Designing a minibinder for Haloquadratum walsbyi precorrin-2 dehydrogenase

The target is precorrin-2 dehydrogenase from Haloquadratum walsbyi.

Target sequence: MIPLYHDFTEEKVMIFGGGPVGARKARRFSSEAHVIVISPTFSKDSFGTASLVRAAPSPSDVHEWVTRADPTLIIAATGNDELNNSIADIAHDNELLLNRADRSKANSKENRALSTAYEVMTPATVEDGPIQVAVSTGGRSPALAKYLREQIETDIESAGAMATLTADLRAELRGRECSPSERRDAIRSVVRDPDVWKGLRTGENNARQEATRVIRNTMGGER

Starting binder sequence: DVIEKIAKMSPTELEFALFLLSMFKNGIAEEINFGGIPLSELSAEQIDELEEIFKKKIEEEKK

In silico complex, binder last:
């Protein structure tokens, strides 16, 4: 299994199932994509900006609606195994991305034969601004995946702020007469400096002042 | 305000909106909540007007 990042900007996503799982997927994807959720009932959870369609489709209804809507991704998240299997077959036949959000224990079959190239996993992510980390155990240990995400969440605290700080500093250094390698080394030193991180995470010191000190020391006092 | 929201819609959003209006007009869906507005709160004339606005905007984007 090879991890890929997919840009869903301006893409269409159809979610079948309005339970807590469907709501979680809708929140995640509607931050970037155009999402509709189709279900006879809806959880009280937030669905983000998704459009909600109250309907109970048959497998033939699903085929027609998928063909007309032409989505990039279909999410099978109903409580009806037969319907979810039909959704999967339809996604395969139309070469659409498919997420089996109903795949807990009953769907451990190694080969559904029909959609392996287009079936995707959507593991939970840990995020801080533009930083995204996904952990997958290949479904072997959800508890381990959760534990590792919790550890990573602590480790990447304020990483988004570090990304912003170093992008700004890199732009400033491009306006100075320093070599690309000198700039690279200075920024690398900022990223690894404990006092810069302390400033970003606690505010007890000024992160930018600490980064300026690190740059000056790395560049040999040229500035 | 509704006109402002429509003006900001992408071609993909407009296509999805037309699909949703079709499902509602044909009685396929019992209710559609679109952008926080339940379509059942609109008259048939209002729904037809929205459909024409969306079609016109899609056509304008192609030119």
């Amino acid at each position: 299994m090879i991890p890929l990042y997919h840009d869903f900007t301006e893409e269409k996503v159809m979610i079948f199932g309005g339970g807590p799982v469907g709501a979680r997927k809708a929140r995640r994807f509607s931050s970037e994509a155009h999402v509709i959720v189709i279900s006879p009932t809806f959880s009280k959870d937030s669905f983000g900006t998704a459009s909600l369609v109250r309907a109970a489709p048959s497998p033939s209804d699903v085929h027609e609606w998928v063909t007309r809507a032409d989505p990039t991704l279909i999410i099978a998240a109903t409580g009806n195994d037969e319907l979810n299997n039909s959704i999967a077959d339809i996604a395969h036949d139309n070469e659409l991305l498919l997420n089996r959000a109903d795949r807990s224990k009953a769907n451990s079959k190694e080969n559904r034969a029909l959609s392996t190239a287009y079936e995707v996993m959507t593991p939970a992510t840990v995020e801080d601004g533009p930083i995204q980390v996904a952990v997958s155990t290949g479904g072997r240990s959800p508890a381990l995946a959760k534990y590792l995400r919790e550890q990573i969440e602590t480790d990447i605290e304020s990483a988004g702020a570090m990304a912003t700080l170093t992008a700004d500093l890199r732009a400033e250094l491009r306006g100075r007469e320093c070599s690309p390698s000198e700039r690279r080394d200075a920024i690398r030193s900022v990223v690894r400096d404990p006092d810069v991180w302390k400033g970003l995470r606690t505010g007890e010191n000024n992160a930018r002042q600490e980064a300026t000190r690190v740059i000056r020391n790395t560049m040999g006092g040229e500035r | 305000d509704v006109i402002e929201k429509i003006a900001k819609m992408s071609p993909t959003e407009l296509e999805f909106a037309l699909f949703l209006l079709s499902m509602f007009k044909n009685g396929i869906a019992e209710e559609i909540n679109f952008g926080g507005i339940p379509l059942s709160e609109l008259s048939a004339e209002q729904i037809d007007e929205l459909e024409e606005i969306f079609k016109k905007k899609i056509e304008e984007e192609k030119k």

All structures and binding effects described here are computed predictions, and none has been measured.

Q: What is the predicted effect of the binder edit E30W on binding?

A: Positive. Glu30, on the binder's strand, lies against target Arg54 and forms a backbone hydrogen bond with it. Tryptophan keeps both interactions and spreads onto target Pro40, Ala55 and Ala56, a mostly nonpolar patch that probably suits its broad ring. Binder Glu31 also gains a salt bridge to Arg54. This variant becomes the current lead.

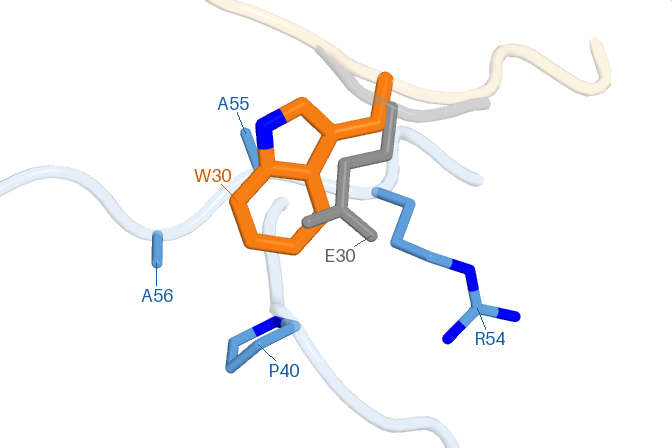
E30W beside target Pro40, Arg54, Ala55 and Ala56, with the old side chain gray, the new one orange and target residues blue. These views use one predicted model apiece and draw its polar contacts as dashes; the description keeps to bonds found in a majority of the models.

Q: What is the net effect when the current lead takes F19L?

A: A large predicted loss in binding. Phe19, on the binder's second helix, rests against target Trp65, Arg68 and Ala69. The smaller leucine keeps the last two but loses Trp65, suggesting that aromatic contact matters here. The edit is dropped.

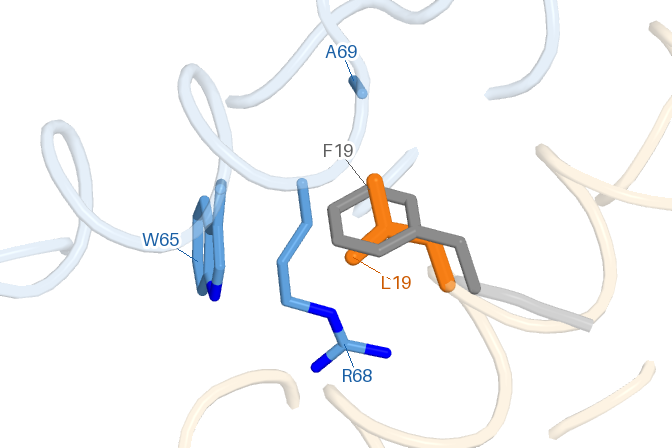
F19L with target Trp65, Arg68 and Ala69.

Q: Should I prioritize N26E when choosing binders to make?

A: Yes, predicted binding rises. Asn26, on the same binder helix, only grazes target Arg68. Glutamate forms a salt bridge with it, and binder Met23 now meets that arginine too. These gains apparently outweigh having the like charge of target Glu64 nearby. The current lead is now E30W+N26E.

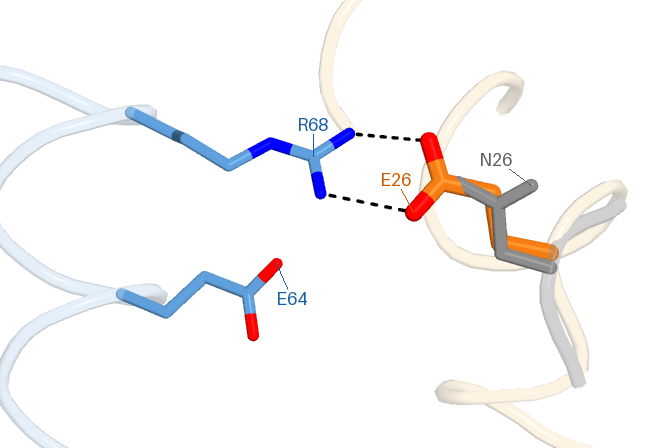
N26E with target Glu64 and Arg68.

Q: Does F16I hurt binding?

A: No, predicted binding is essentially unchanged. At this binder helix position, isoleucine touches target Lys12, His34 and Ile36 just as phenylalanine does, so a ring seems unnecessary. The current lead keeps Phe16.

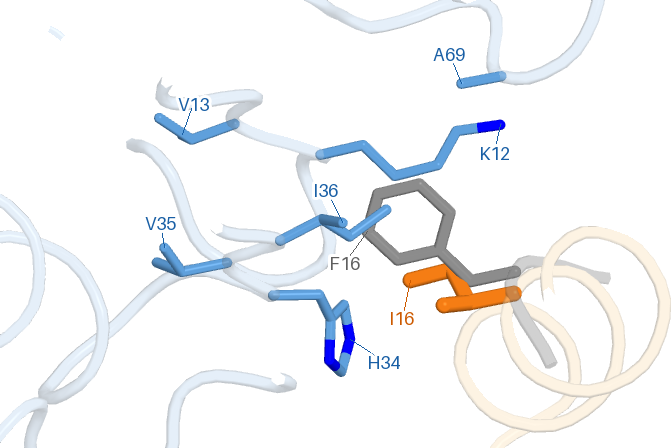
F16I among target Lys12, Val13, His34, Val35, Ile36 and Ala69.

Q: What's the binding verdict on E31N?

A: Unfavorable, with much weaker binding predicted. On the binder's strand, Glu31 engages target Arg54 through a backbone hydrogen bond, side-chain packing and a salt bridge. Neutral asparagine retains only the backbone bond, and binder Gly35 loses its hydrogen bond to target Ser51. Losing the negative charge beside an arginine may be the cost. Glu31 stays.

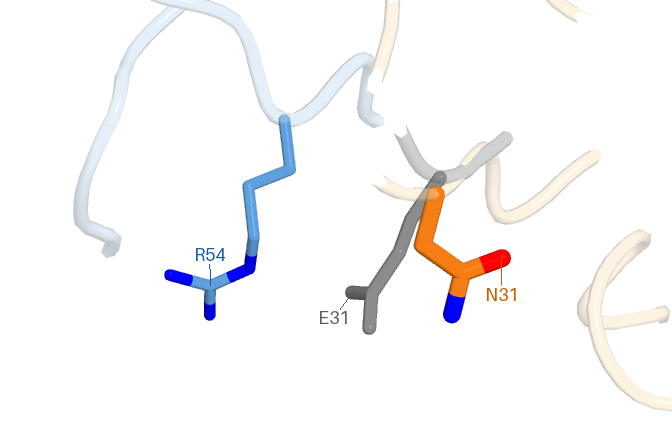
E31N with target Arg54.

Q: How does W30F affect predicted binding?

A: Negative, and strongly so. Although still aromatic, phenylalanine loses target Pro40, Ala55 and Ala56 and hardly reaches Arg54. The backbone hydrogen bond goes too, suggesting that the binder's strand no longer sits as well. Trp30 stays.

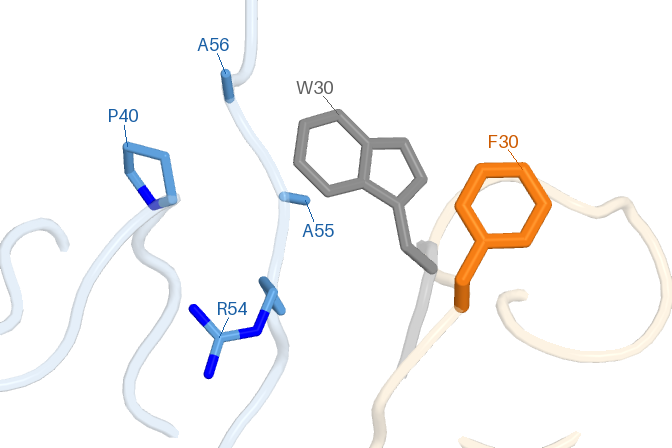
W30F with target Pro40, Arg54, Ala55 and Ala56.

Q: What is the net effect of adding A29E to the current lead?

A: A large loss in modelled binding. Ala29, in the binder loop before the strand, only brushes the target. Glutamate gains packing, a backbone hydrogen bond and a salt bridge with target Arg54. However, the pose shifts, and binder Leu20, Met23 and Trp30 lose target Val53, Arg68 and Pro40, respectively. The new pairing seems to come at the expense of the surrounding fit, and the edit is discarded.

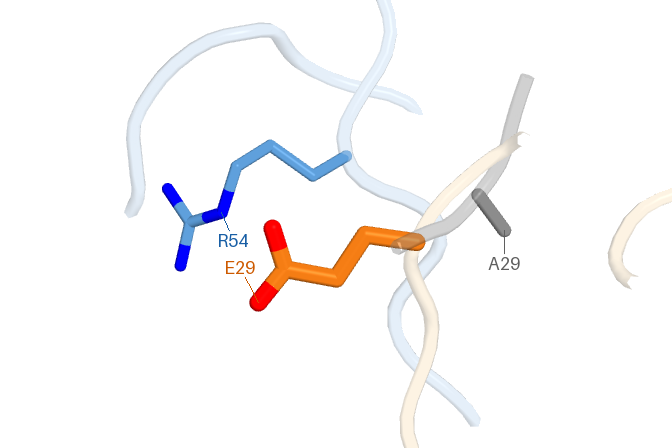
A29E with target Arg54, the old binder laid onto the new pose.

Q: Is E31V worth prioritizing?

A: No, predicted binding falls sharply. Valine gives up all of binder Glu31's interactions with target Arg54 and only skims target Leu52. Binder Ile32 gains contacts, but Trp30 slips off target Pro40 and Ala56. Valine generally suits strands, yet it offers the arginine no charge and appears to unsettle the neighboring residues. The current lead stands.

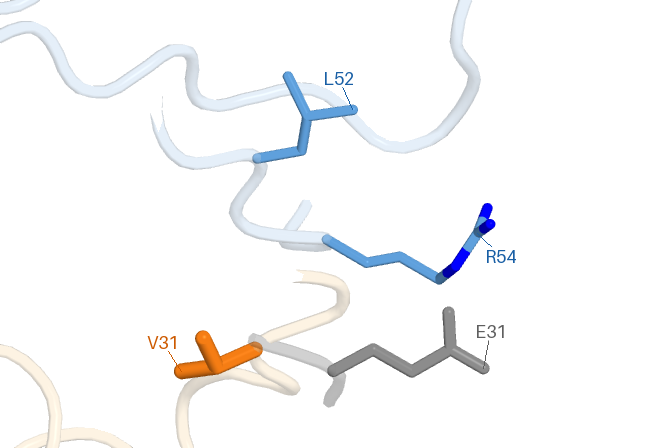
E31V with target Leu52 and Arg54.

Q: Does E13T harm binding?

A: Yes, it is predicted to weaken it. Glu13, on the binder's second helix, leans against target His34, whereas threonine hydrogen-bonds to it instead. The longer side chain's packing may be worth more, and threonine is also less suited to helices. Glu13 is retained.

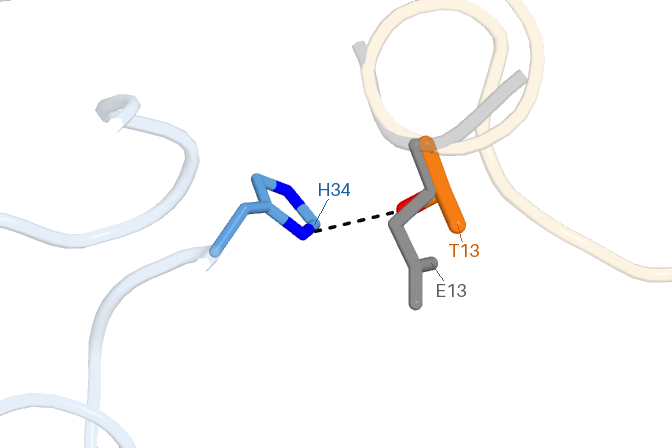
E13T with target His34.

Q: What's the verdict on E31D?

A: Indifferent, with no real change predicted. Aspartate keeps the backbone hydrogen bond to target Arg54 but loses the salt bridge and packing. Its contacts resemble those of asparagine, which fares far worse, so contacts alone don't explain the difference. Negative charge near the arginine may be enough without a direct bridge. The current lead keeps Glu31.

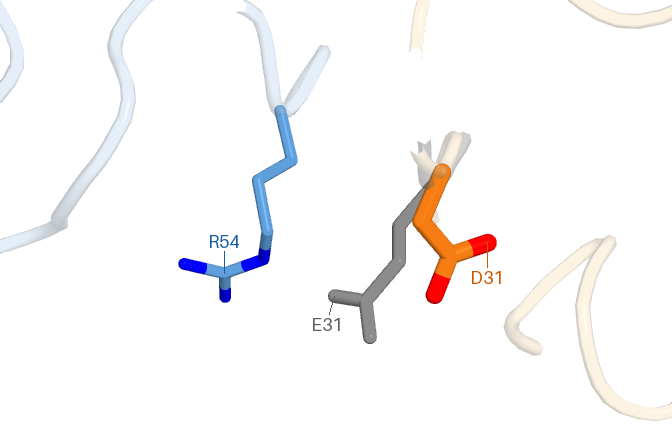
E31D with target Arg54.

Q: What does I28F do to predicted binding?

A: Positive. Ile28, in a binder loop, touches target Trp65. Phenylalanine keeps that contact and extends along the target helix to Asp61 and Glu64, while binder Met23 gains Glu64 and binder Ala29 settles against Trp65. The larger ring probably covers this surface more fully. The current lead becomes E30W+N26E+I28F.

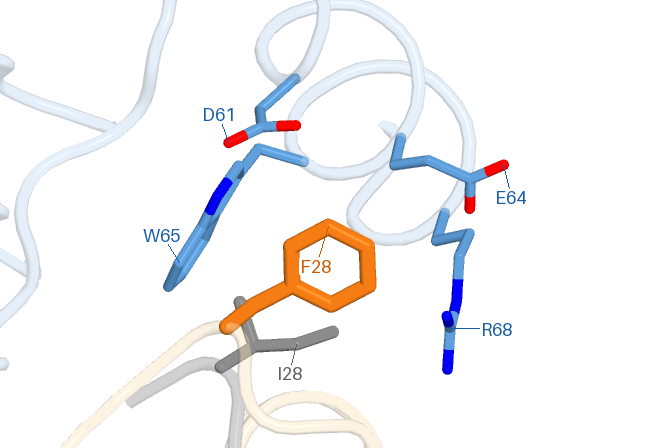
I28F with target Asp61, Glu64, Trp65 and Arg68.

Q: What is the net effect of giving the current lead F16W?

A: Essentially none on predicted binding. Tryptophan keeps binder Phe16's contacts, adds target Val13, Val35 and Ala69, and hydrogen-bonds to the Ala69 backbone. Why this brings no benefit is unclear, but together with isoleucine it suggests that the site tolerates hydrophobic side chains of varied size. Phe16 stays.

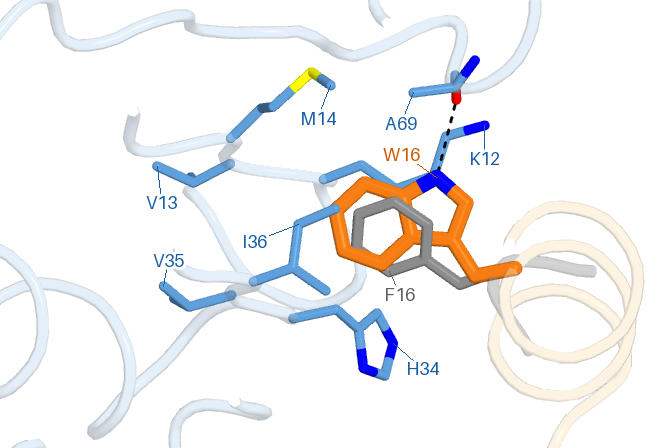
F16W among target Lys12, Val13, Met14, His34, Val35, Ile36 and Ala69.

Q: Should I prioritize W30E?

A: No, predicted binding drops. Restoring the binder's original glutamate preserves the backbone hydrogen bond and packing with target Arg54 but uncovers target Pro40, Ala55 and Ala56. This supports the idea that tryptophan helps by covering that patch. The current lead is unchanged.

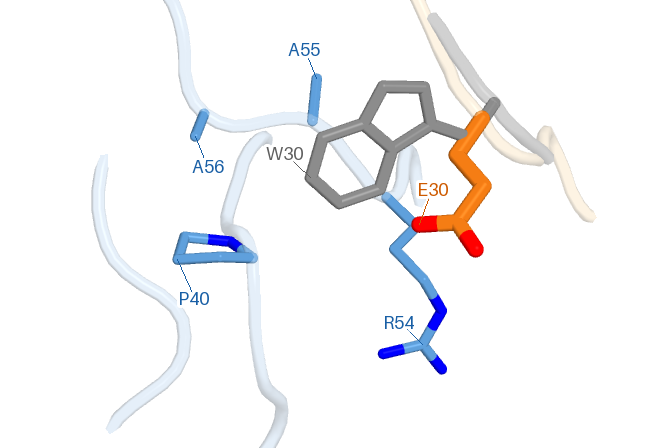
W30E with target Pro40, Arg54, Ala55 and Ala56.

Q: Does T12S hurt binding?

A: Yes, weaker binding is predicted. Thr12, early in the binder's second helix, sits against target Lys12 and His34. Serine hydrogen-bonds to target Glu10 and His34 but loses Lys12. Binder Ser10 also loses its hydrogen bond to Glu10, and binder Glu15 its salt bridge to Lys12. Threonine's methyl group may help hold this arrangement together. The edit is dropped.

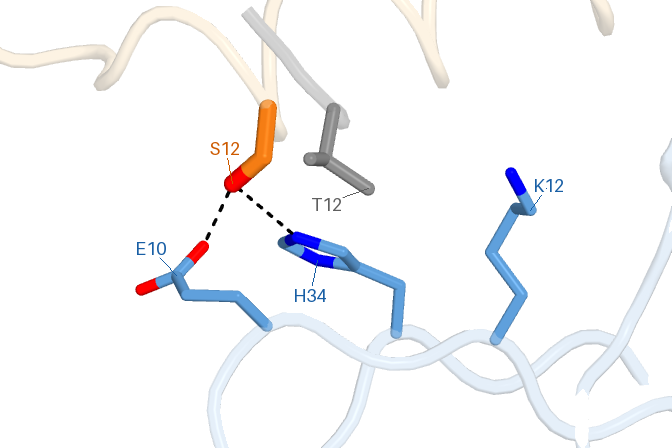
T12S with target Glu10, Lys12 and His34.

Q: What's the binding verdict on F34T?

A: Unfavorable, with a steep predicted decline. Phe34, in the loop after the binder's strand, lies against target Ser51. Threonine substitutes a hydrogen bond, while binder Met23 loses target Glu64 and binder Phe28 loses both Asp61 and Glu64. The bulky ring may therefore support the wider fit. Phe34 stays.

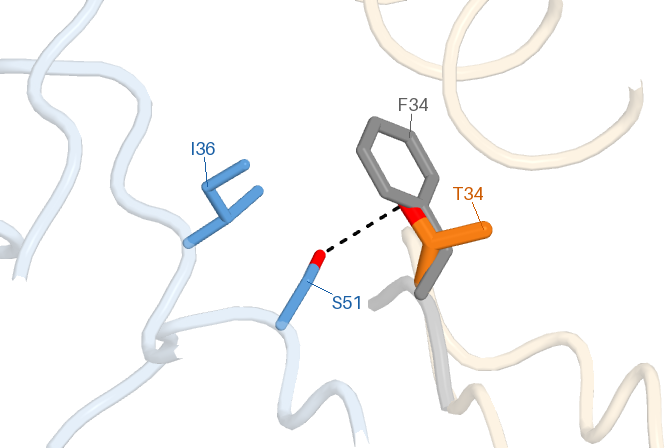
F34T with target Ile36 and Ser51.

Q: What is the predicted effect of W30V?

A: Negative, by a wide margin. In a shifted pose, valine touches target Val53 but loses all of binder Trp30's contacts, including the backbone hydrogen bond to target Arg54. Phenylalanine also loses that bond and fares far worse, while glutamate keeps it and suffers less, hinting that strand pairing matters alongside coverage. Trp30 is retained.

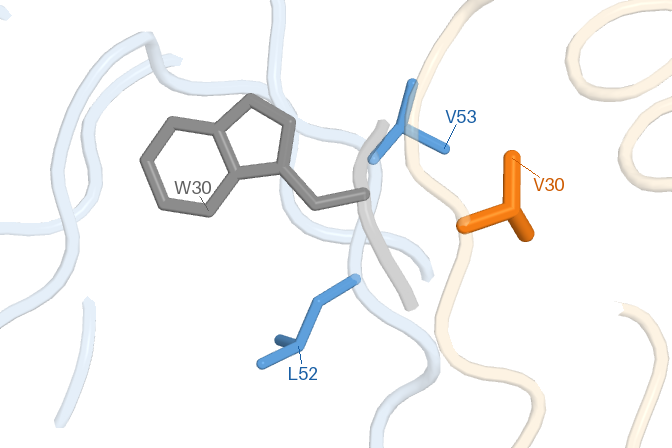
W30V with target Leu52 and Val53, the old binder laid onto the new pose.

The best design overall is E30W+N26E+I28F. It is predicted to bind far better than the starting binder, and its interface is modelled with confidence.

Final binder sequence: DVIEKIAKMSPTELEFALFLLSMFKEGFAWEINFGGIPLSELSAEQIDELEEIFKKKIEEEKK

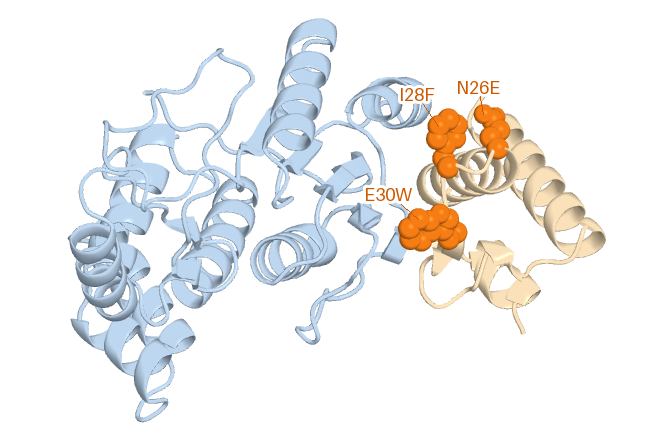
The final complex, with the target pale blue, the binder pale orange and the side chains that differ from the start shown as orange spheres.

The predictions favor a binder that pairs a strand with the target's backbone at Leu52 and Arg54. On that strand they favor tryptophan at binder position 30, covering target Pro40, Ala55 and Ala56, and an acidic residue at 31, near Arg54. They also favor keeping the flanking binder residues Ala29 and Phe34.

Against the target helix, the predictions favor phenylalanines at binder positions 19 and 28, both touching target Trp65, and glutamate at 26 to pair with target Arg68. Around target Lys12 and His34, they prefer binder Thr12 and Glu13, while position 16 accepts isoleucine, phenylalanine or tryptophan.

The predictions argue against shrinking binder residues 19, 30 or 34, removing the charge at 31, or trading established packing for a new hydrogen bond or salt bridge.